The target was a bacterial HTH cro/C1-type domain-containing protein, possibly just one domain of it.

Target sequence: MSTETIGEKLRHIREEKELPLRKVAALLDIDVAILSKMERGERRITKEVVLKLADIYGYNADDLLVSFLSDKILYEIQDEDLGIEALKVAEERAKYIKANKKK

Starting nanobody, numbered sequentially along the chain like the target: QVKLQESGGGLVQPGGSLRLSCASSVPLSRLAVTGWYRQAPGKQRELVAGIFKDGDLEYADSVKGRFTISRDDAKNTVFLQMNSLTTEDTAVYYCNAGLKRNGLLFDYWGQGTQVTVSS

All structures and binding outcomes here came from computation, and nothing was measured.

In the first step, R101T weakened predicted binding to the target. R101, in the binder's CDR3, had formed a salt bridge with D79 in a target loop. Threonine is short, branched and neutral, so it may have been unable to reach that carboxylate. The variant could not be placed on the target with confidence, which left its new contacts unknown. The starting design remained the baseline, the design to beat.

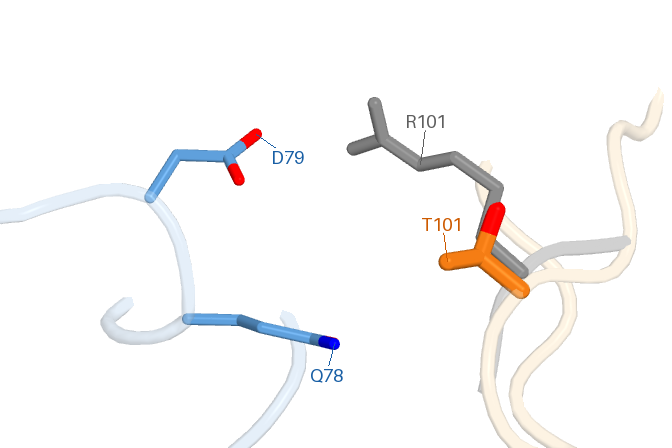
R101T beside target Q78 and D79, with the old side chain in gray, the new one in orange and target residues in blue. Dashes in these pictures mark polar contacts in a single prediction; the discussion ignores those that don't recur across predictions.

Binding was next modelled for G103R, which helped. The CDR3 glycine had only grazed the target's T5 and G41. Arginine packed against the target's helical E8, formed a salt bridge with it, and hydrogen bonded to the backbone of T3. Its long arm and positively charged tip seemed well suited to an acidic patch near the target's N-terminus that glycine had left largely unused. G103R was carried forward in the new baseline.

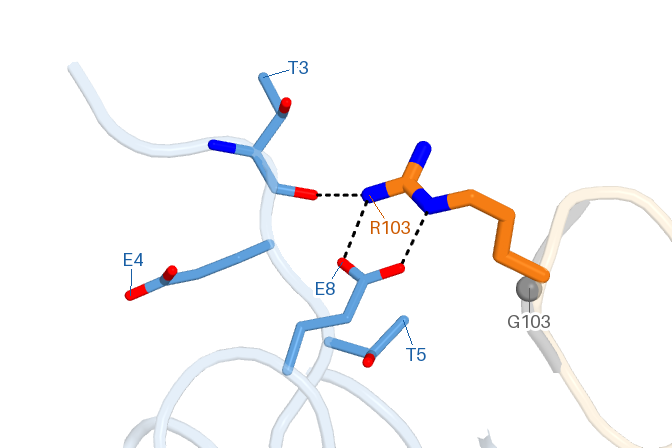
G103R with target residues T3, E4, T5 and E8.

Against that baseline, the F52G/R103G/F106Y variant was predicted to bind far more weakly. F52 in CDR2 had rested on the target's I34, K37 and R43, where a flat ring could cover a hydrophobic side chain and the greasy stems of basic ones. Glycine removed that ring, while R103G undid the previous step. F106, in CDR3, had lain against the target's Y75 and Q78 and now carried a hydroxyl. No reliable complex emerged, and although the lost side chains were plausible culprits, their separate costs were unknown.

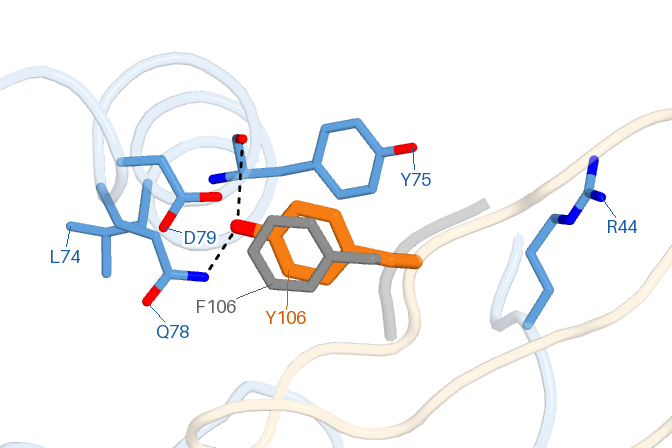
The F106Y replacement from this step, with target R44, L74, Y75, Q78 and D79.

D56V/K100R/F106Y, applied to the same baseline, yielded a much looser binder in the prediction. D56 in CDR2 had both packed and formed a salt bridge with the target's K37, and valine could not supply the charge. K100 in CDR3 had hydrogen bonded to the backbone of the target's R40; arginine kept the charge but had a larger, differently shaped tip. The ring at binder position 106 again gained a hydroxyl. With the binding mode uncertain, I could not pin the loss on any one replacement.

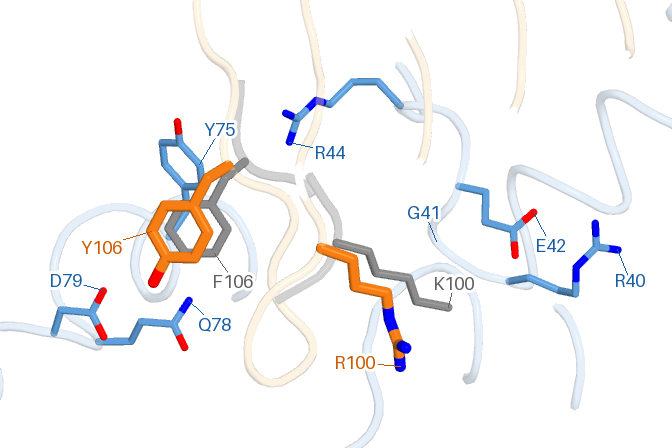
K100R and F106Y laid onto the earlier design's pose, near target R40, G41, R44, Y75 and Q78.

For E58Y/R101H/L104M, the computed result was far worse than the baseline. E58 in CDR2 had leaned on the target's I34 and formed a salt bridge with R43, which a neutral tyrosine could not preserve. In CDR3, histidine replaced the arginine paired with target D79, and flexible methionine replaced the leucine nestled against target D71 and L74. The model found no convincing arrangement, so it did not reveal which of these changes mattered.

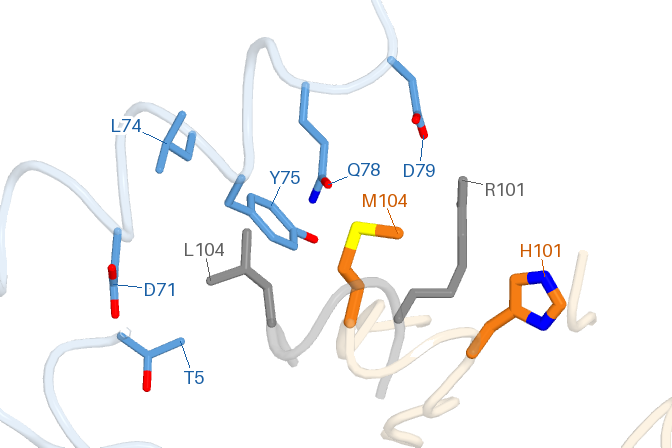
L104M and R101H laid onto the earlier design's pose, near target D71, L74, Y75, Q78 and D79.

L104V on its own reduced predicted binding. The binder's leucine had reached D71 and L74 on a target helix. Valine is also hydrophobic, but it is a carbon shorter and branches right next to the backbone. There was no trustworthy structure to inspect, but the result suggested that reach and shape mattered here as well as greasiness. Leucine stayed.

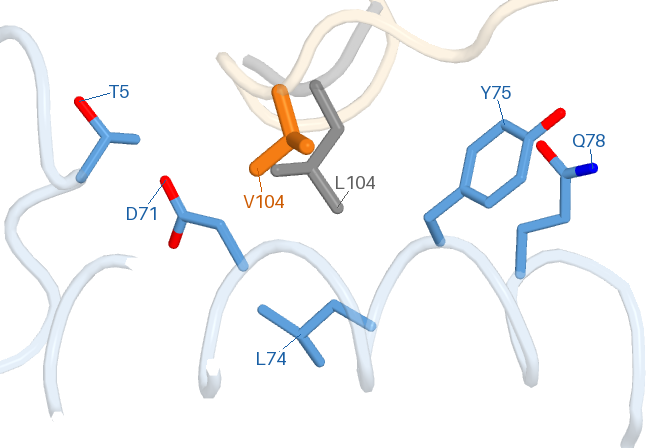
L104V with target T5, D71, L74, Y75 and Q78.

The next calculation covered L105D, which hurt binding badly. This CDR3 leucine had packed along the target's R43 and R44 and made a backbone hydrogen bond to R44. An acid beside arginines can look attractive, but only their tips are charged, and their stems offer a nonpolar surface. Aspartate probably gave up that packing and may have been costly to strip of water. The variant's position on the target was unresolved.

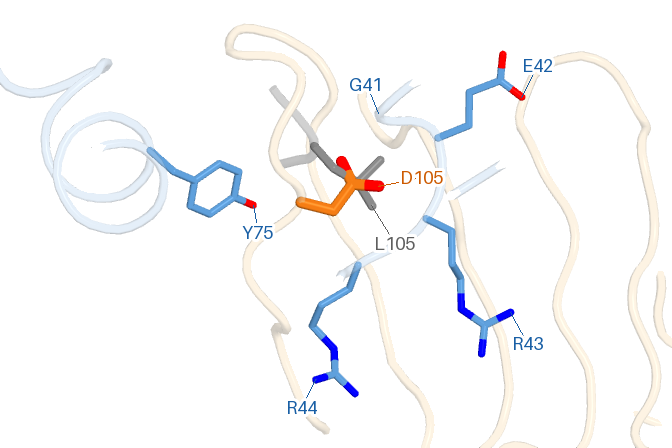
L105D with target G41, E42, R43, R44 and Y75.

Set against the baseline, V33K was expected to bind about equally well. V33 in CDR1 had made only glancing contact with the target's E42, and lysine did no more, forming no salt bridge despite the opposite charges. Elsewhere, the binder's D107 lost its backbone hydrogen bond to target Y75 with no evident cost. A complementary charge nearby apparently offered little unless it actually engaged its partner. The replacement was not kept.

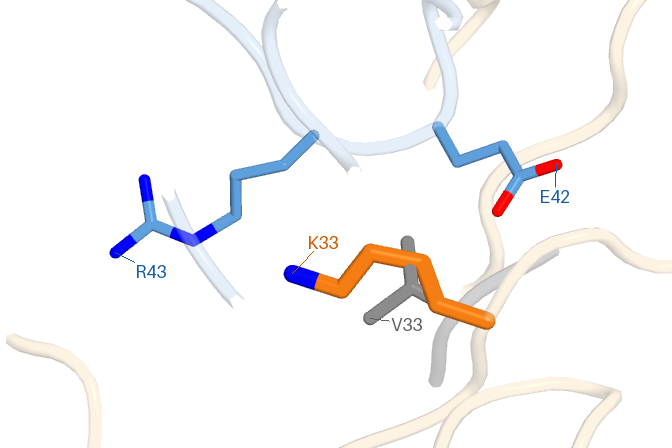
V33K with target E42 and R43.

Putting R103H into the baseline produced a far weaker predicted binder. The arginine had linked the target's E8 side chain and T3 backbone. Histidine is shorter and mostly uncharged at neutral pH, so it probably could not do the same job. No dependable pose was available to check that, but it fitted the earlier advantage of arginine over glycine.

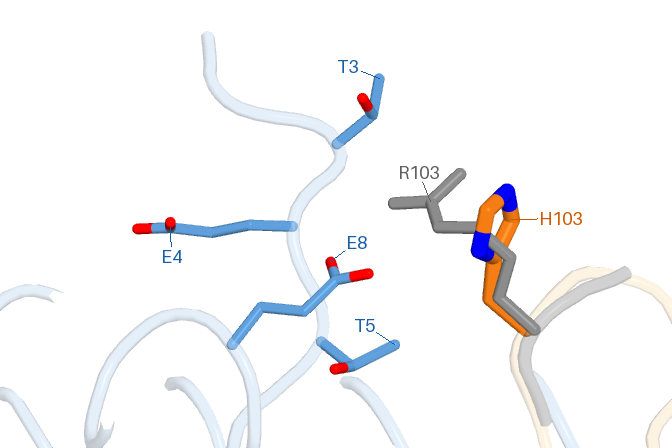
R103H with target T3, E4, T5 and E8.

D54R also came out far below the baseline in modelled binding. D54 in CDR2 had formed a salt bridge with the target's helical K37, the same lysine that the binder's D56 engaged. Arginine removed the acid and introduced a bulky positive group in its place. Losing the pairing could have been enough, with repulsion perhaps adding to it, though the complex was too uncertain to tell.

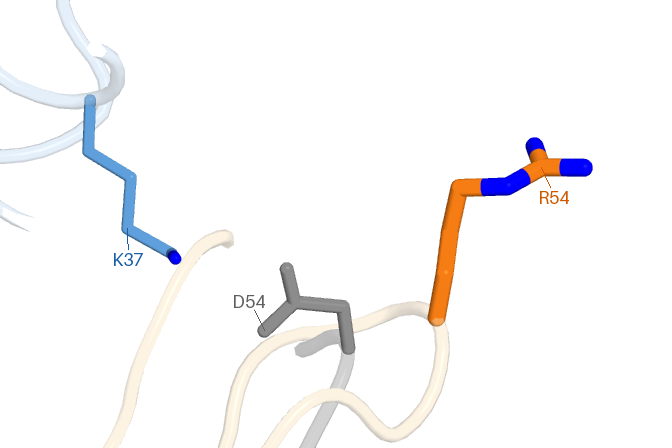
D54R beside target K37.

K100R/L105D/F106Y greatly weakened predicted binding. These CDR3 replacements altered the side chain that bonded to the target's R40 backbone, the leucine lying along R43 and R44, and the ring against Y75 and Q78. No credible docked structure resulted. L105D had already caused a large drop alone and could account for this one, so the step said little about its companions.

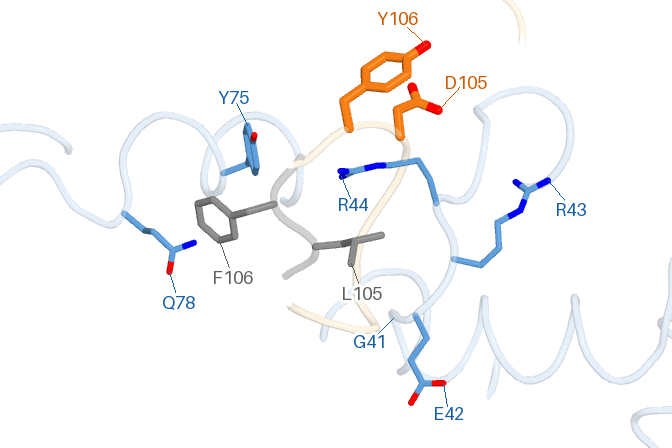
L105D and F106Y laid onto the earlier design's pose, near target E42, R43, R44, Y75 and Q78.

When E58V was evaluated, it lowered the expected binding. The binder's glutamate had combined packing on target I34 with a salt bridge to R43. Valine might have suited the isoleucine, but it had nothing to offer the arginine's charge. The new contacts could not be established, so my inference was that a small hydrophobe did not make up for the lost pairing.

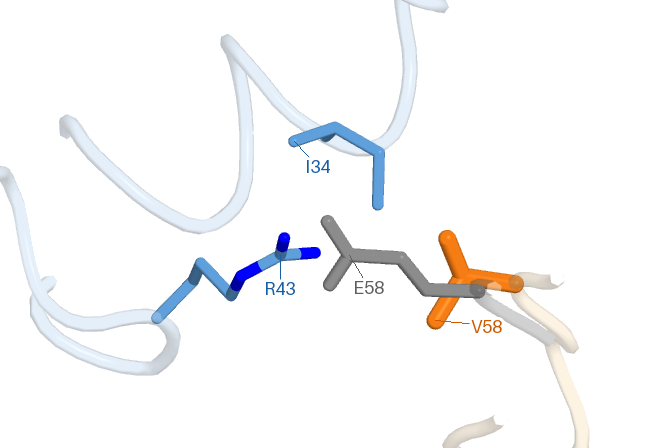
E58V with target I34 and R43.

As for L105H versus the baseline, the variant was computed to bind much more weakly. Histidine put a flat, polar ring where the binder's leucine had fitted along target R43 and R44, and no well-supported complex was found. Since both an acid and a largely neutral ring had now fared poorly, the likeliest common cause was the loss of leucine's nonpolar shape.

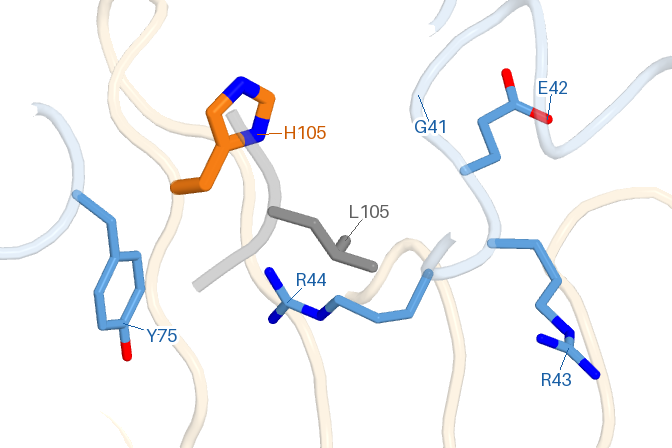
L105H laid onto the earlier design's pose, with target G41, E42, R43, R44 and Y75.

Introducing E58F gave a much looser binder in the model. In principle, phenylalanine could pack on the target's I34 or stack with R43, but no reliable pose supported either idea. Valine, phenylalanine and, in a combination, tyrosine had all removed the charge at this binder position, and all had fallen short. That pointed to the salt bridge with R43, with the ring's bulk a possible further burden.

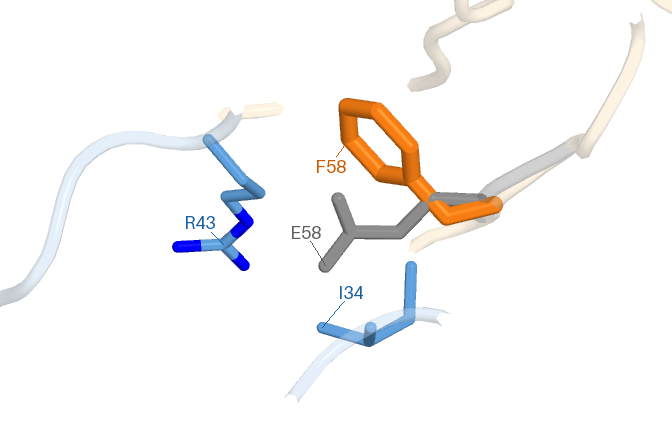
E58F laid onto the earlier design's pose, with target I34 and R43.

The prediction for R101A/L105G/D107I was far worse than for the baseline. Alanine removed the side chain paired with target D79, and glycine removed the packing along R43 and R44. D107, also in CDR3, had formed a salt bridge with target R44 and a backbone hydrogen bond to Y75, and isoleucine could not keep the salt bridge. The variant lacked a clear binding mode, and the damage could not be divided among the replacements.

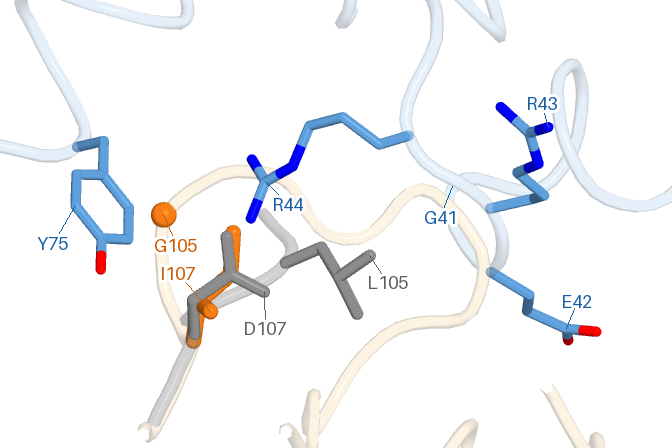
L105G and D107I laid onto the earlier design's pose, with target G41, E42, R43, R44 and Y75.

F106Y alone strengthened predicted binding to the target. Phenylalanine had simply packed against the target's Y75 and Q78. Tyrosine kept the packing on Y75 and added hydrogen bonds to the Y75 backbone and to Q78, so a ring with a polar tip appeared to suit this spot where a helix gave way to a loop. Its binder neighbors adjusted too: K100 packed on target G41, L104 reached Y75, and R101 gained a backbone hydrogen bond to Q78, while N102 lost its hydrogen bond to that residue.

The earlier combinations containing F106Y had therefore probably suffered from their other replacements. It joined G103R in the new baseline.

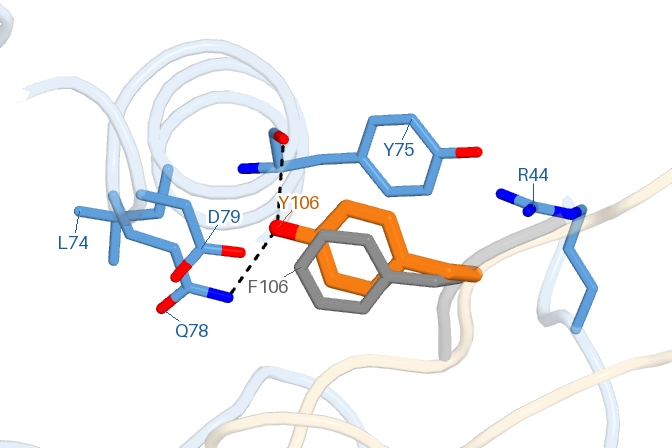
F106Y with target R44, L74, Y75, Q78 and D79.

Binding was then computed for D54S, which hurt it severely. Serine is small and polar and should not repel the target's K37, but it could not reproduce the binder aspartate's salt bridge. The complex again could not be modelled with any certainty. Taken with D54R, this suggested that the negative charge itself was needed, even with D56 still present nearby.

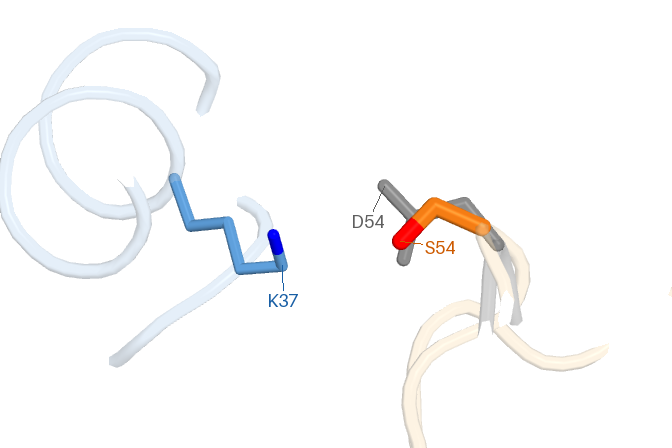
D54S beside target K37.

Compared with the baseline, the A32S/N96Y/R101H variant was predicted to bind more tightly. In CDR1, serine packed on the target's E42 just as alanine had. Position 96, at the base of CDR3, had no consistent target contact as either asparagine or tyrosine. H101 packed against target D79 and hydrogen bonded to it, replacing arginine's salt bridge and its backbone bond to Q78. The binder's R103 also gained packing on T5, while K100 lost its packing on G41.

Histidine showed that D79 could be engaged without a salt bridge, perhaps because its ring had reach that threonine lacked. Still, none of these replacements was tested alone, and R101H had also appeared in an unfavorable combination, so the contacts did not settle where the gain came from. All three were kept.

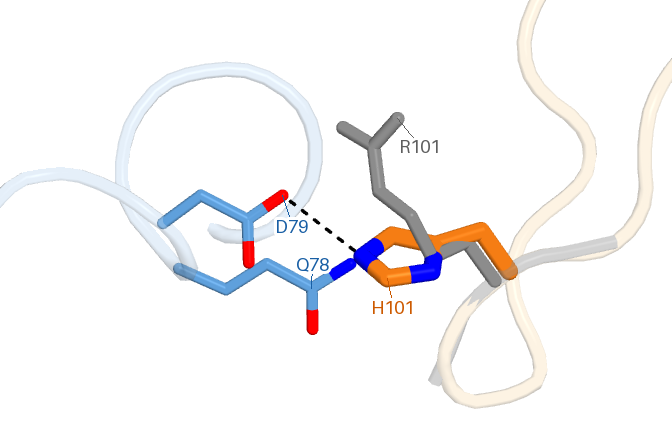
The R101H replacement from this step, with target Q78 and D79.

That variant was the best design overall, carrying A32S/N96Y/R101H/G103R/F106Y relative to the start. It was predicted to bind far better than the starting nanobody, although confidence in its modelled interface was only moderate.

Final sequence: QVKLQESGGGLVQPGGSLRLSCASSVPLSRLSVTGWYRQAPGKQRELVAGIFKDGDLEYADSVKGRFTISRDDAKNTVFLQMNSLTTEDTAVYYCYAGLKHNRLLYDYWGQGTQVTVSS

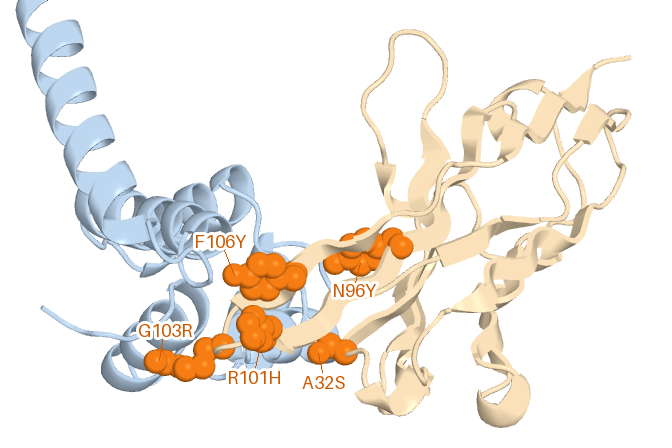
The whole final complex, with the target in pale blue, the binder in pale orange and the side chains that differ from the start as orange spheres.

For this target, the predictions favored an acidic CDR2 facing the basic patch, with binder D54 and D56 at target K37, E58 at R43, and the F52 ring covering I34, K37 and R43. In CDR3 they favored a long positive side chain at 103 for target E8 and the T3 backbone, leucine at 104 against D71, L74 and Y75, leucine at 105 along R43 and R44, and tyrosine at 106 for Y75 and Q78. Binder position 101 appeared to need a hydrogen bond donor that could reach D79, either arginine or, in the final context, histidine. K100 at the target's R40 backbone and D107 at R44 also looked worth keeping, but like F52 and D56 they were only changed in combinations.

The predictions argued against removing the acids at binder positions 54 and 58, shortening the side chains at 103 and 104, using threonine at 101, or putting polar residues at 105 merely because the neighboring target residues were charged. Adding a positive charge at 33, on the fringe of the interface, brought no predicted benefit.